Student: The target is the archaeal 50S ribosomal protein L7Ae.

Target sequence: MAEISKEIVDKIYEAIEVAKATGRIKKGSNEVTKAIEKGMAKLVAIAKNVNPPEITMHIPLLSKEKDVLCVEVPSKEELGAAAGISVGTASIAIVEEGEAKNIVKEIIKKLKE

Starting binder sequence: SDAENFRNAVILIHAAAYYFESARANGDDEEDKALARFMAGYAKRYIKHGRLLRMVKEAAKGILLPDDYEDVVRVLEQ

Predicted complex (target, then binder):
């Protein structure tokens, strides 16, 4: 699981915000897991500060199996804010990128460098 | 390594437990039960030999309710 720069983390939050407005996202570990299993997820973000950690530990394993980019961001509170949730969220999946498509491509390119 | 495979299998058994509980919380939701069994099926990929299967089954007894355990074991032993 990649640990990433603040620049890339901010792009991930932007991608989530744009996909929420113009595409479709799934929120929470249950819905994210279902999206990955069904092959619907385009990008998955999980929060590092989740307690208990068991609620997200399987997500990187499933993401790798399904060839879905899974990135770890530092804060469930900031991840939730990007998704429009007043409380934090452990994970988010983009399932329809909408206008976030180029932002997601930039994230993938940067992580492959 | 056997230790890494055991760890990954147990992570997925915990995920199965979570989805069995989610199914009960949502009126015995069949999609959540199918996802729990999917987690057990994926855990099987890490179980390379019989000793590891026995270790995972023993750990699963401490994680899963009895009916869930029986369901998971059927998947692991297929």
């Amino acid at each position: 699981m990649a640990e990433i720069s603040k620049e890339i983390v901010d792009k991930i939050y932007e991608a989530i915000e744009v996909a929420k407005a113009t595409g479709r996202i799934k929120k929470g570990s249950n819905e994210v897991t279902k999206a990955i299993e069904k092959g619907m997820a385009k990008l998955v973000a999980i929060a590092k500060n989740v307690n208990p950690p068991e609620i997200t530990m399987h997500i990187p394993l499933l993401s790798k199996e399904k060839d879905v980019l899974c990135v770890e961001v530092p804060s469930k509170e900031e991840l939730g804010a990007a998704a429009g949730i007043s409380v934090g969220t452990a994970s988010i999946a983009i399932v329809e990128e909408g206008e976030a498509k180029n932002i997601v491509k930039e994230i993938i390119k940067k992580l492959k460098e | 390594s056997d230790a890494e495979n055991f760890r990954n299998a147990v992570i997925l058994i915990h995920a199965a437990a979570y989805y069995f509980e989610s199914a009960r919380a949502n009126g015995d939701d069949e999609e959540d039960k199918a996802l729990a069994r999917f987690m057990a099926g994926y855990a099987k990929r890490y179980i390379k030999h019989g000793r590891l299967l026995r270790m995972v089954k023993e750990a699963a007894k401490g994680i899963l309710l009895p009916d869930d355990y029986e369901d998971v074991v059927r998947v692991l032993e297929q």

Tutor: Every structure and binding outcome here is a model's prediction, and none is an experimental measurement.

Student: What does Tyr19Phe do in the binder's first helix?

Tutor: Predicted affinity rises. Tyr19 lies against the target's Asn30 and Thr33, hydrogen bonding to Thr33 and the backbone of Ser29. Phenylalanine gives up those bonds but keeps the packing, which suggests that the ring matters and the hydroxyl does not repay the cost of leaving water. This mutant becomes the template, the best design so far, on which further substitutions are made and judged.

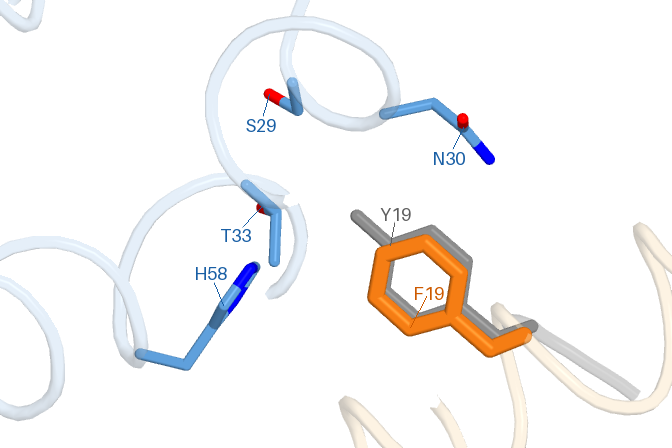
Tyr19Phe, with the old side chain gray, the new one orange, and target residues Ser29, Asn30, Thr33 and His58 blue. These views use one predicted model apiece and draw its polar contacts as dashes; the text counts only contacts that most of the models share.

Student: And Ala15Ser, a turn earlier in that helix?

Tutor: The mutant is less likely to bind, by the model, so alanine stays. Both side chains touch the target's His58, but binder Ile11 loses target Leu61, and binder Met39 loses target Leu62. A polar hydroxyl may be awkward where a methyl group fits snugly.

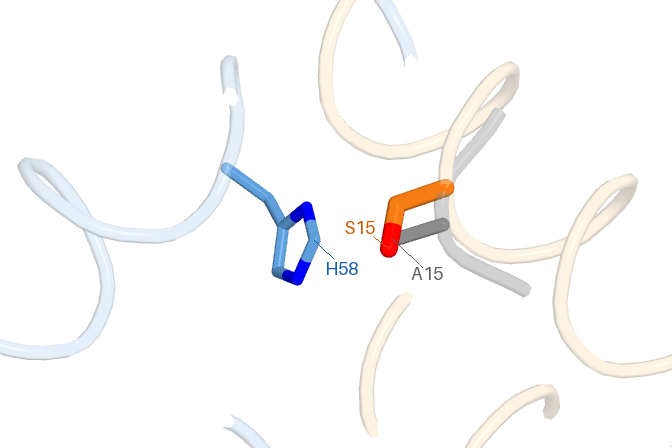
Ala15Ser beside the target's His58.

Student: What happens with Phe19Asp?

Tutor: Predicted affinity falls sharply, and Phe19 is retained. Its ring rests on the target's Asn30 and Thr33, whereas the mutant cannot be placed reliably. A short, charged side chain probably cannot replace that broad surface, and is costly to bury.

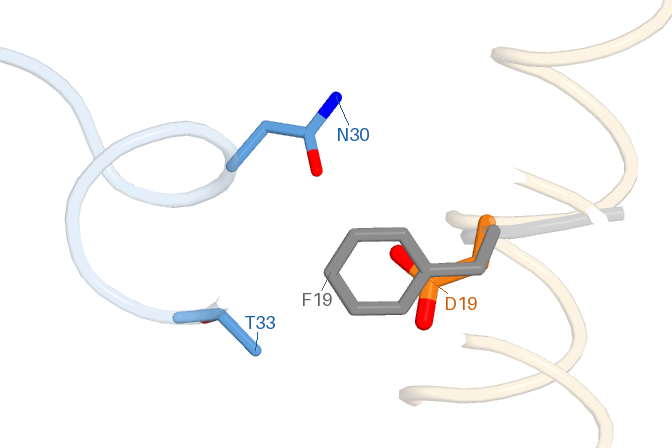
Phe19Asp with target residues Asn30 and Thr33.

Student: How about Leu35Glu, in the binder's second helix?

Tutor: It lowers predicted affinity and is dropped. Leucine lies along the target's Lys34 and Glu37, while glutamate brings its negative charge close to Glu37, so repulsion is a likely cause. The salt bridge from binder Glu31 to target Lys38 also disappears.

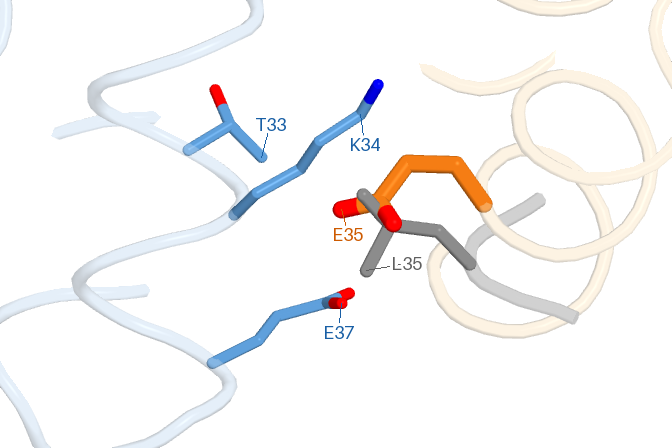
Leu35Glu near the target's Thr33, Lys34 and Glu37.

Student: What comes of Tyr42Asn?

Tutor: Predicted affinity is about the same, and the template keeps tyrosine. Tyr42 touches the target's Leu62 and Glu65 and hydrogen bonds to Lys66, while asparagine retains only Leu62. Binder Phe38 now reaches that leucine too, which may offset the loss.

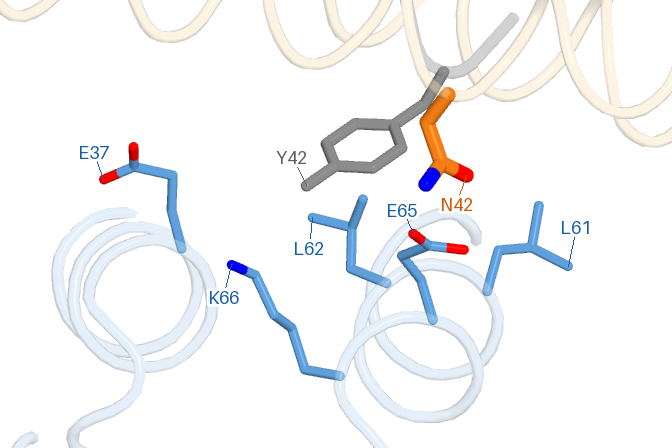
Tyr42Asn among target residues Glu37, Leu61, Leu62, Glu65 and Lys66.

Student: Back in the first helix, what about Ile11Met?

Tutor: By the model, binding becomes less likely, so Ile11 remains. Isoleucine nestles against the target's Met57, His58 and Leu61. Methionine is also hydrophobic, but longer and more flexible, and may fit less neatly. With no dependable bound structure for the mutant, that remains a guess.

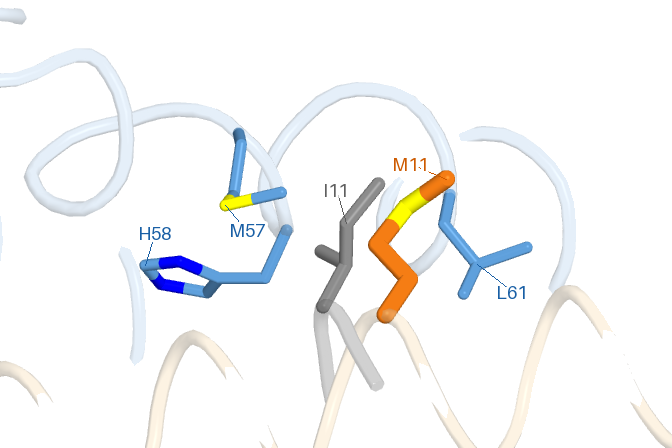
Ile11Met with the target's Met57, His58 and Leu61.

Student: How does Ala15Asn fare?

Tutor: Predicted affinity falls steeply, and the template stands. Alanine sits against the target's His58, but with asparagine the model settles on no trustworthy arrangement. Taken with serine, this suggests a tight spot that suffers more as the side chain grows larger and more polar.

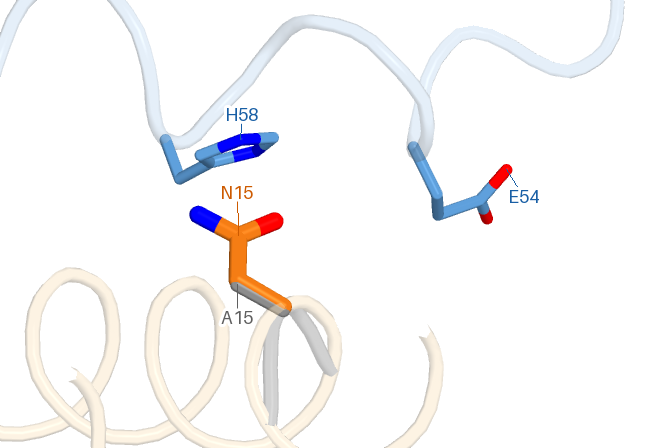
Ala15Asn laid onto the template's pose, beside target residues Glu54 and His58.

Student: And Leu35Asn?

Tutor: This mutant is less likely to bind, by the model, and is set aside. Leucine's packing against the target's Lys34 and Glu37 gives way to glancing contact with them and with Asn30 and Thr33. Asparagine is neutral, so lost hydrophobic surface may be a problem it shares with glutamate.

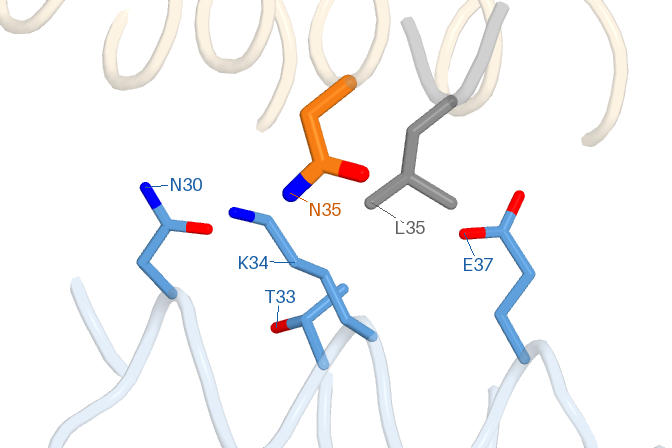
Leu35Asn alongside the target's Asn30, Thr33, Lys34 and Glu37.

Student: What does Phe38Ile do, a turn further along the second helix?

Tutor: It raises predicted affinity, and Ile38 joins the template. Both residues lean on the target's Glu37, so the contacts do not explain the gain. The smaller side chain may simply be easier to accommodate.

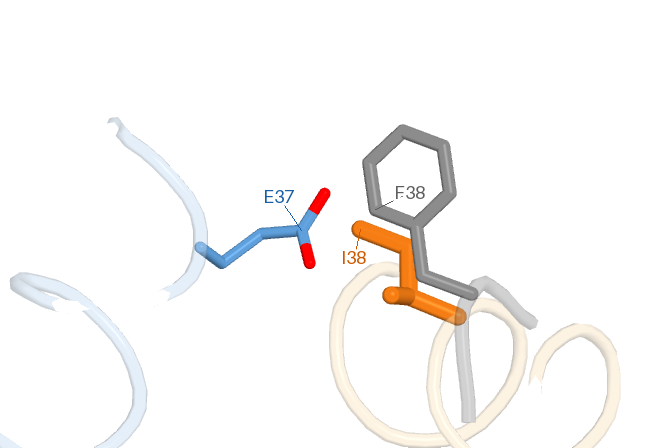
Phe38Ile next to the target's Glu37.

Student: What about Leu12Tyr, in the first helix?

Tutor: Predicted affinity rises by a large margin. Leucine reaches only the target's Leu61. Tyrosine spreads across His58, Leu61, Leu62 and Glu65, hydrogen bonding to Glu65 and the Leu62 backbone. Its ring seems to cover a largely nonpolar patch while delivering a hydroxyl to polar partners. Binder His14 also gains target Glu54 and Met57, and binder Tyr18 gains target Ser29. Tyr12 is carried forward.

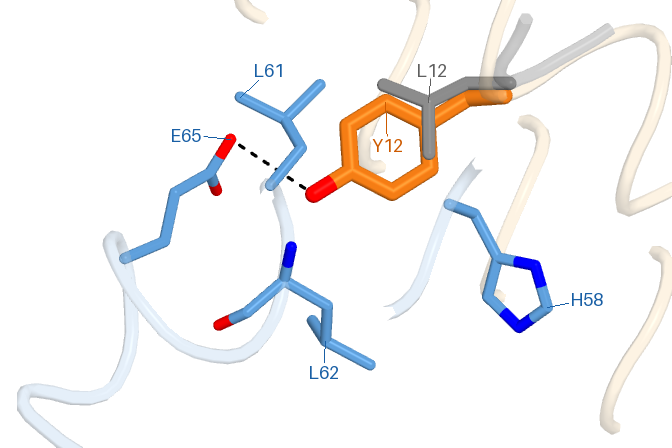
Leu12Tyr with target residues His58, Leu61, Leu62 and Glu65.

Student: How does Met39Trp turn out, in the second helix?

Tutor: The model makes it far less likely to bind, so Met39 stays. Methionine touches the target's Thr33, and tryptophan adds Glu37 and Leu62. However, binder Tyr12 loses its contact with target His58 and its bond to the Leu62 backbone. The bulky ring plausibly gains its own contacts by disturbing more valuable ones.

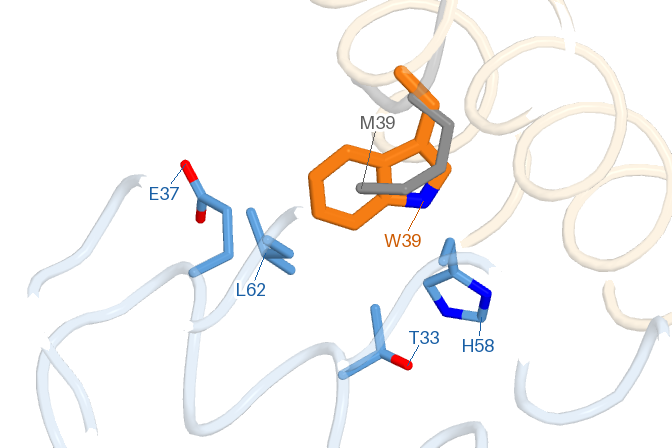
Met39Trp amid the target's Thr33, Glu37, His58 and Leu62.

Student: And Arg45Lys?

Tutor: Predicted affinity hardly moves, and arginine is kept. Arg45 forms a salt bridge with the target's Glu65, whereas lysine finds no lasting partner. That bridge appears to add little, as is common for charge pairs exposed to water.

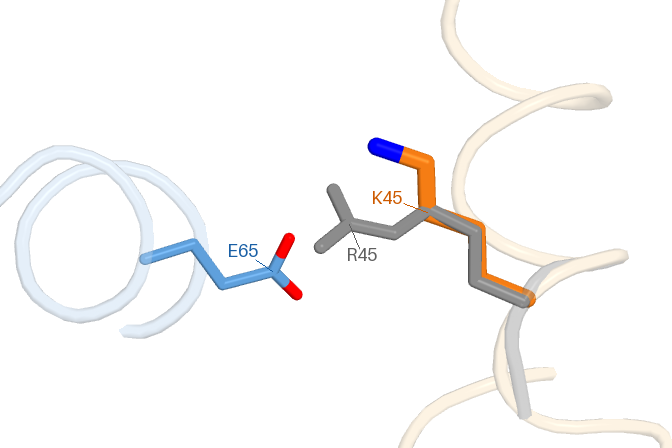
Arg45Lys near the target's Glu65.

Student: What about reversing a charge with Glu31Lys?

Tutor: The mutant is about as likely to bind, by the model, and Glu31 remains. Glutamate lies against the target's Lys34 and forms a salt bridge with it, while lysine only brushes it. The flexible lysine may keep its charge far enough away to avoid a penalty.

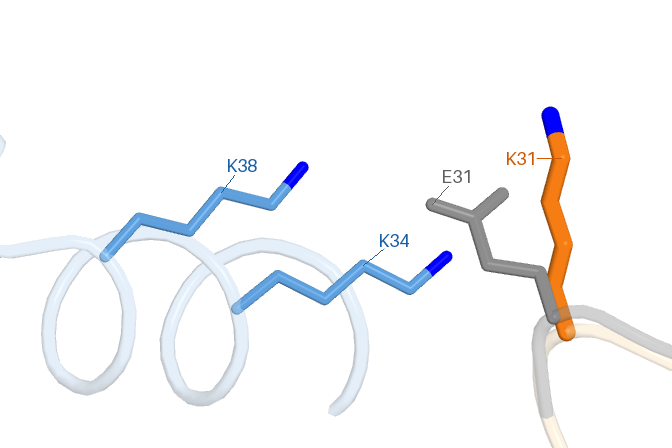
Glu31Lys with target residues Lys34 and Lys38.

Student: What follows from His14Tyr, in the first helix?

Tutor: Predicted affinity holds roughly steady, so the template keeps histidine. Either ring rests against the target's Glu54 and Met57, and the larger one finds no new partner.

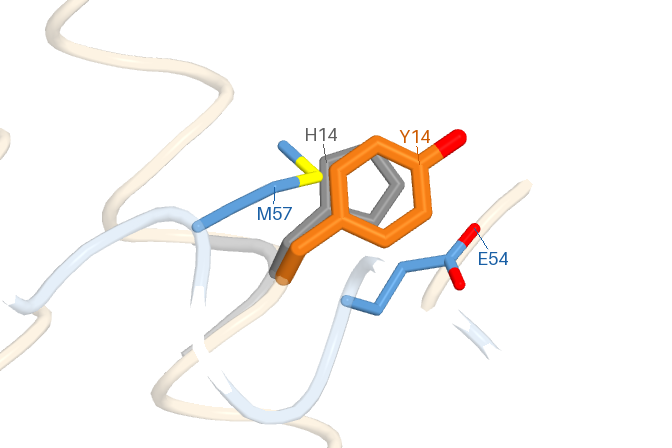
His14Tyr beside the target's Glu54 and Met57.

Student: And Leu35Pro?

Tutor: Predicted affinity falls, and proline is not adopted. In this template leucine contacts the target's Thr33 and Lys34, but proline merely grazes Lys34. Binder Phe19 also loses target His58. Proline offers less reach and lacks the backbone hydrogen that helices use for bonding, and both may matter.

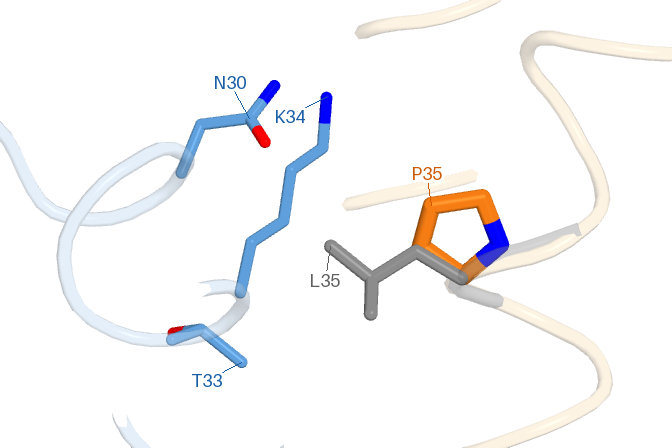
Leu35Pro near target residues Asn30, Thr33 and Lys34.

Student: What does Met39Thr give?

Tutor: A mutant that is less likely to bind, by the model, so methionine stays. Threonine scarcely reaches the target's Thr33, and binder Tyr18 loses a hydrogen bond to target Asn30. New contacts elsewhere do not make up the difference. Considering tryptophan too, this site seems to need length without much bulk.

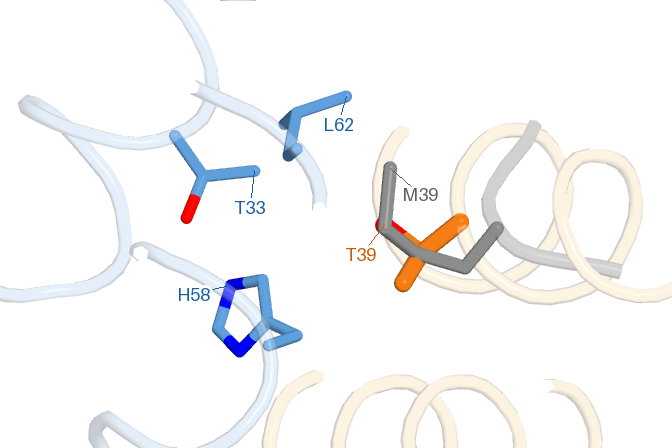
Met39Thr with the target's Thr33, His58 and Leu62.

Student: How about Leu35Phe?

Tutor: Binding becomes more likely, by the model, and Phe35 enters the template. Where leucine meets the target's Thr33 and Lys34, the ring spans Lys34, Glu37 and Lys38. These charged residues have nonpolar stems, which probably suit a broad hydrophobic face better than glutamate, asparagine or proline. The gain comes even though binder Tyr12 lets go of target Glu65.

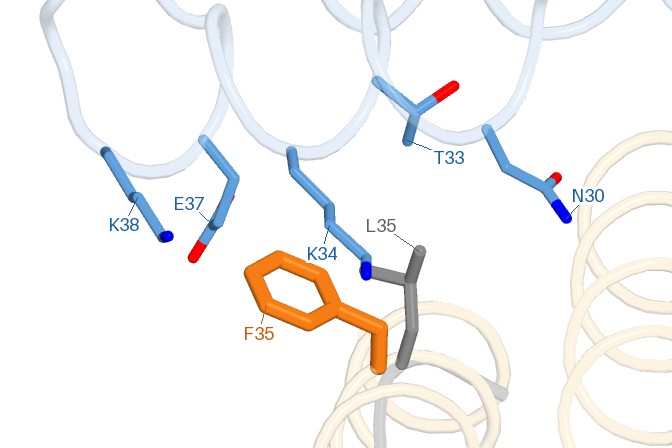
Leu35Phe among target residues Asn30, Thr33, Lys34, Glu37 and Lys38.

Student: What happens with Glu31Ala?

Tutor: Predicted affinity falls, so glutamate is retained. Glu31 now forms salt bridges with the target's Lys34 and Lys38, and alanine makes no persistent contact. Since lysine is tolerated in an earlier template, charge alone may not explain this. Side-chain length could count, or the bridges could matter more beside binder Phe35.

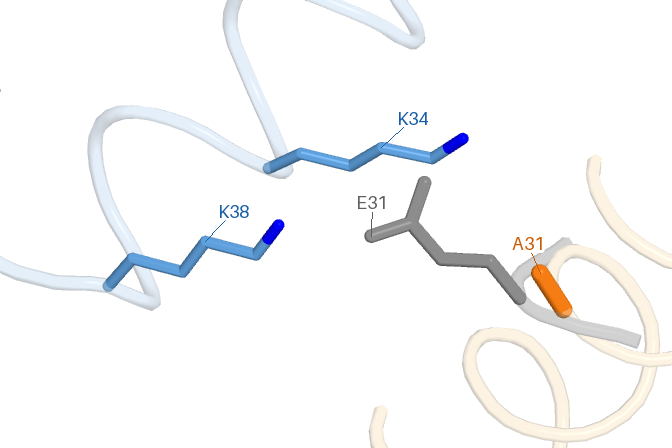
Glu31Ala beside the target's Lys34 and Lys38.

Student: And Tyr12Ser?

Tutor: That substitution lowers predicted affinity, and Tyr12 stays. Tyrosine covers the target's His58 and Leu61 and bonds to the Leu62 backbone, while serine has no stable hold on the target. A hydroxyl apparently needs the ring's reach and surface to be useful here.

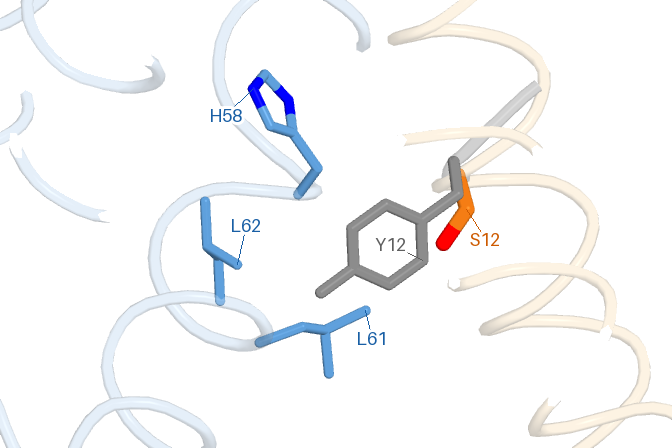
Tyr12Ser with target residues His58, Leu61 and Leu62.

Student: Which design is best overall?

Tutor: The template carrying Leu12Tyr, Tyr19Phe, Leu35Phe and Phe38Ile. Its predicted affinity is far above that of the starting binder, and its interface is modelled with confidence.

Final binder sequence: SDAENFRNAVIYIHAAAYFFESARANGDDEEDKAFARIMAGYAKRYIKHGRLLRMVKEAAKGILLPDDYEDVVRVLEQ

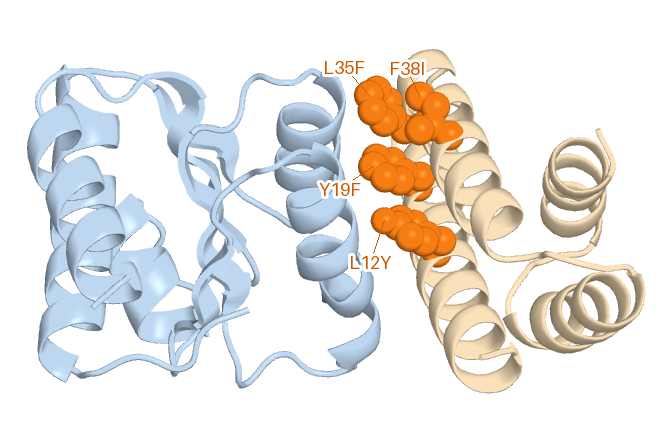
The whole final complex, with the target pale blue, the binder pale orange, and side chains that differ from the start as orange spheres.

Student: So what does this target want from a binder?

Tutor: On the binder's first helix, the predictions favor tyrosine at 12, isoleucine at 11 and a small alanine at 15, gathered around the target's His58 and Leu61. They also favor phenylalanine at 19, over the target's Asn30 and Thr33.

On the second helix, they prefer phenylalanine at 35 across the target's Lys34, Glu37 and Lys38, isoleucine at 38 against Glu37, and a slender methionine at 39 reaching Thr33. Glutamate suits position 31, near the target's lysines. Binder positions 14, 42 and 45 look more forgiving, though each judgment rests on a single substitution.

The predictions argue against larger polar residues at 15, aspartate at 19, methionine at 11, serine at 12, alanine at 31, polar residues or proline at 35, and either tryptophan or threonine at 39. Overall, they favor well-fitted, largely nonpolar side chains, even against charged target residues, provided these leave their neighbors room to pack.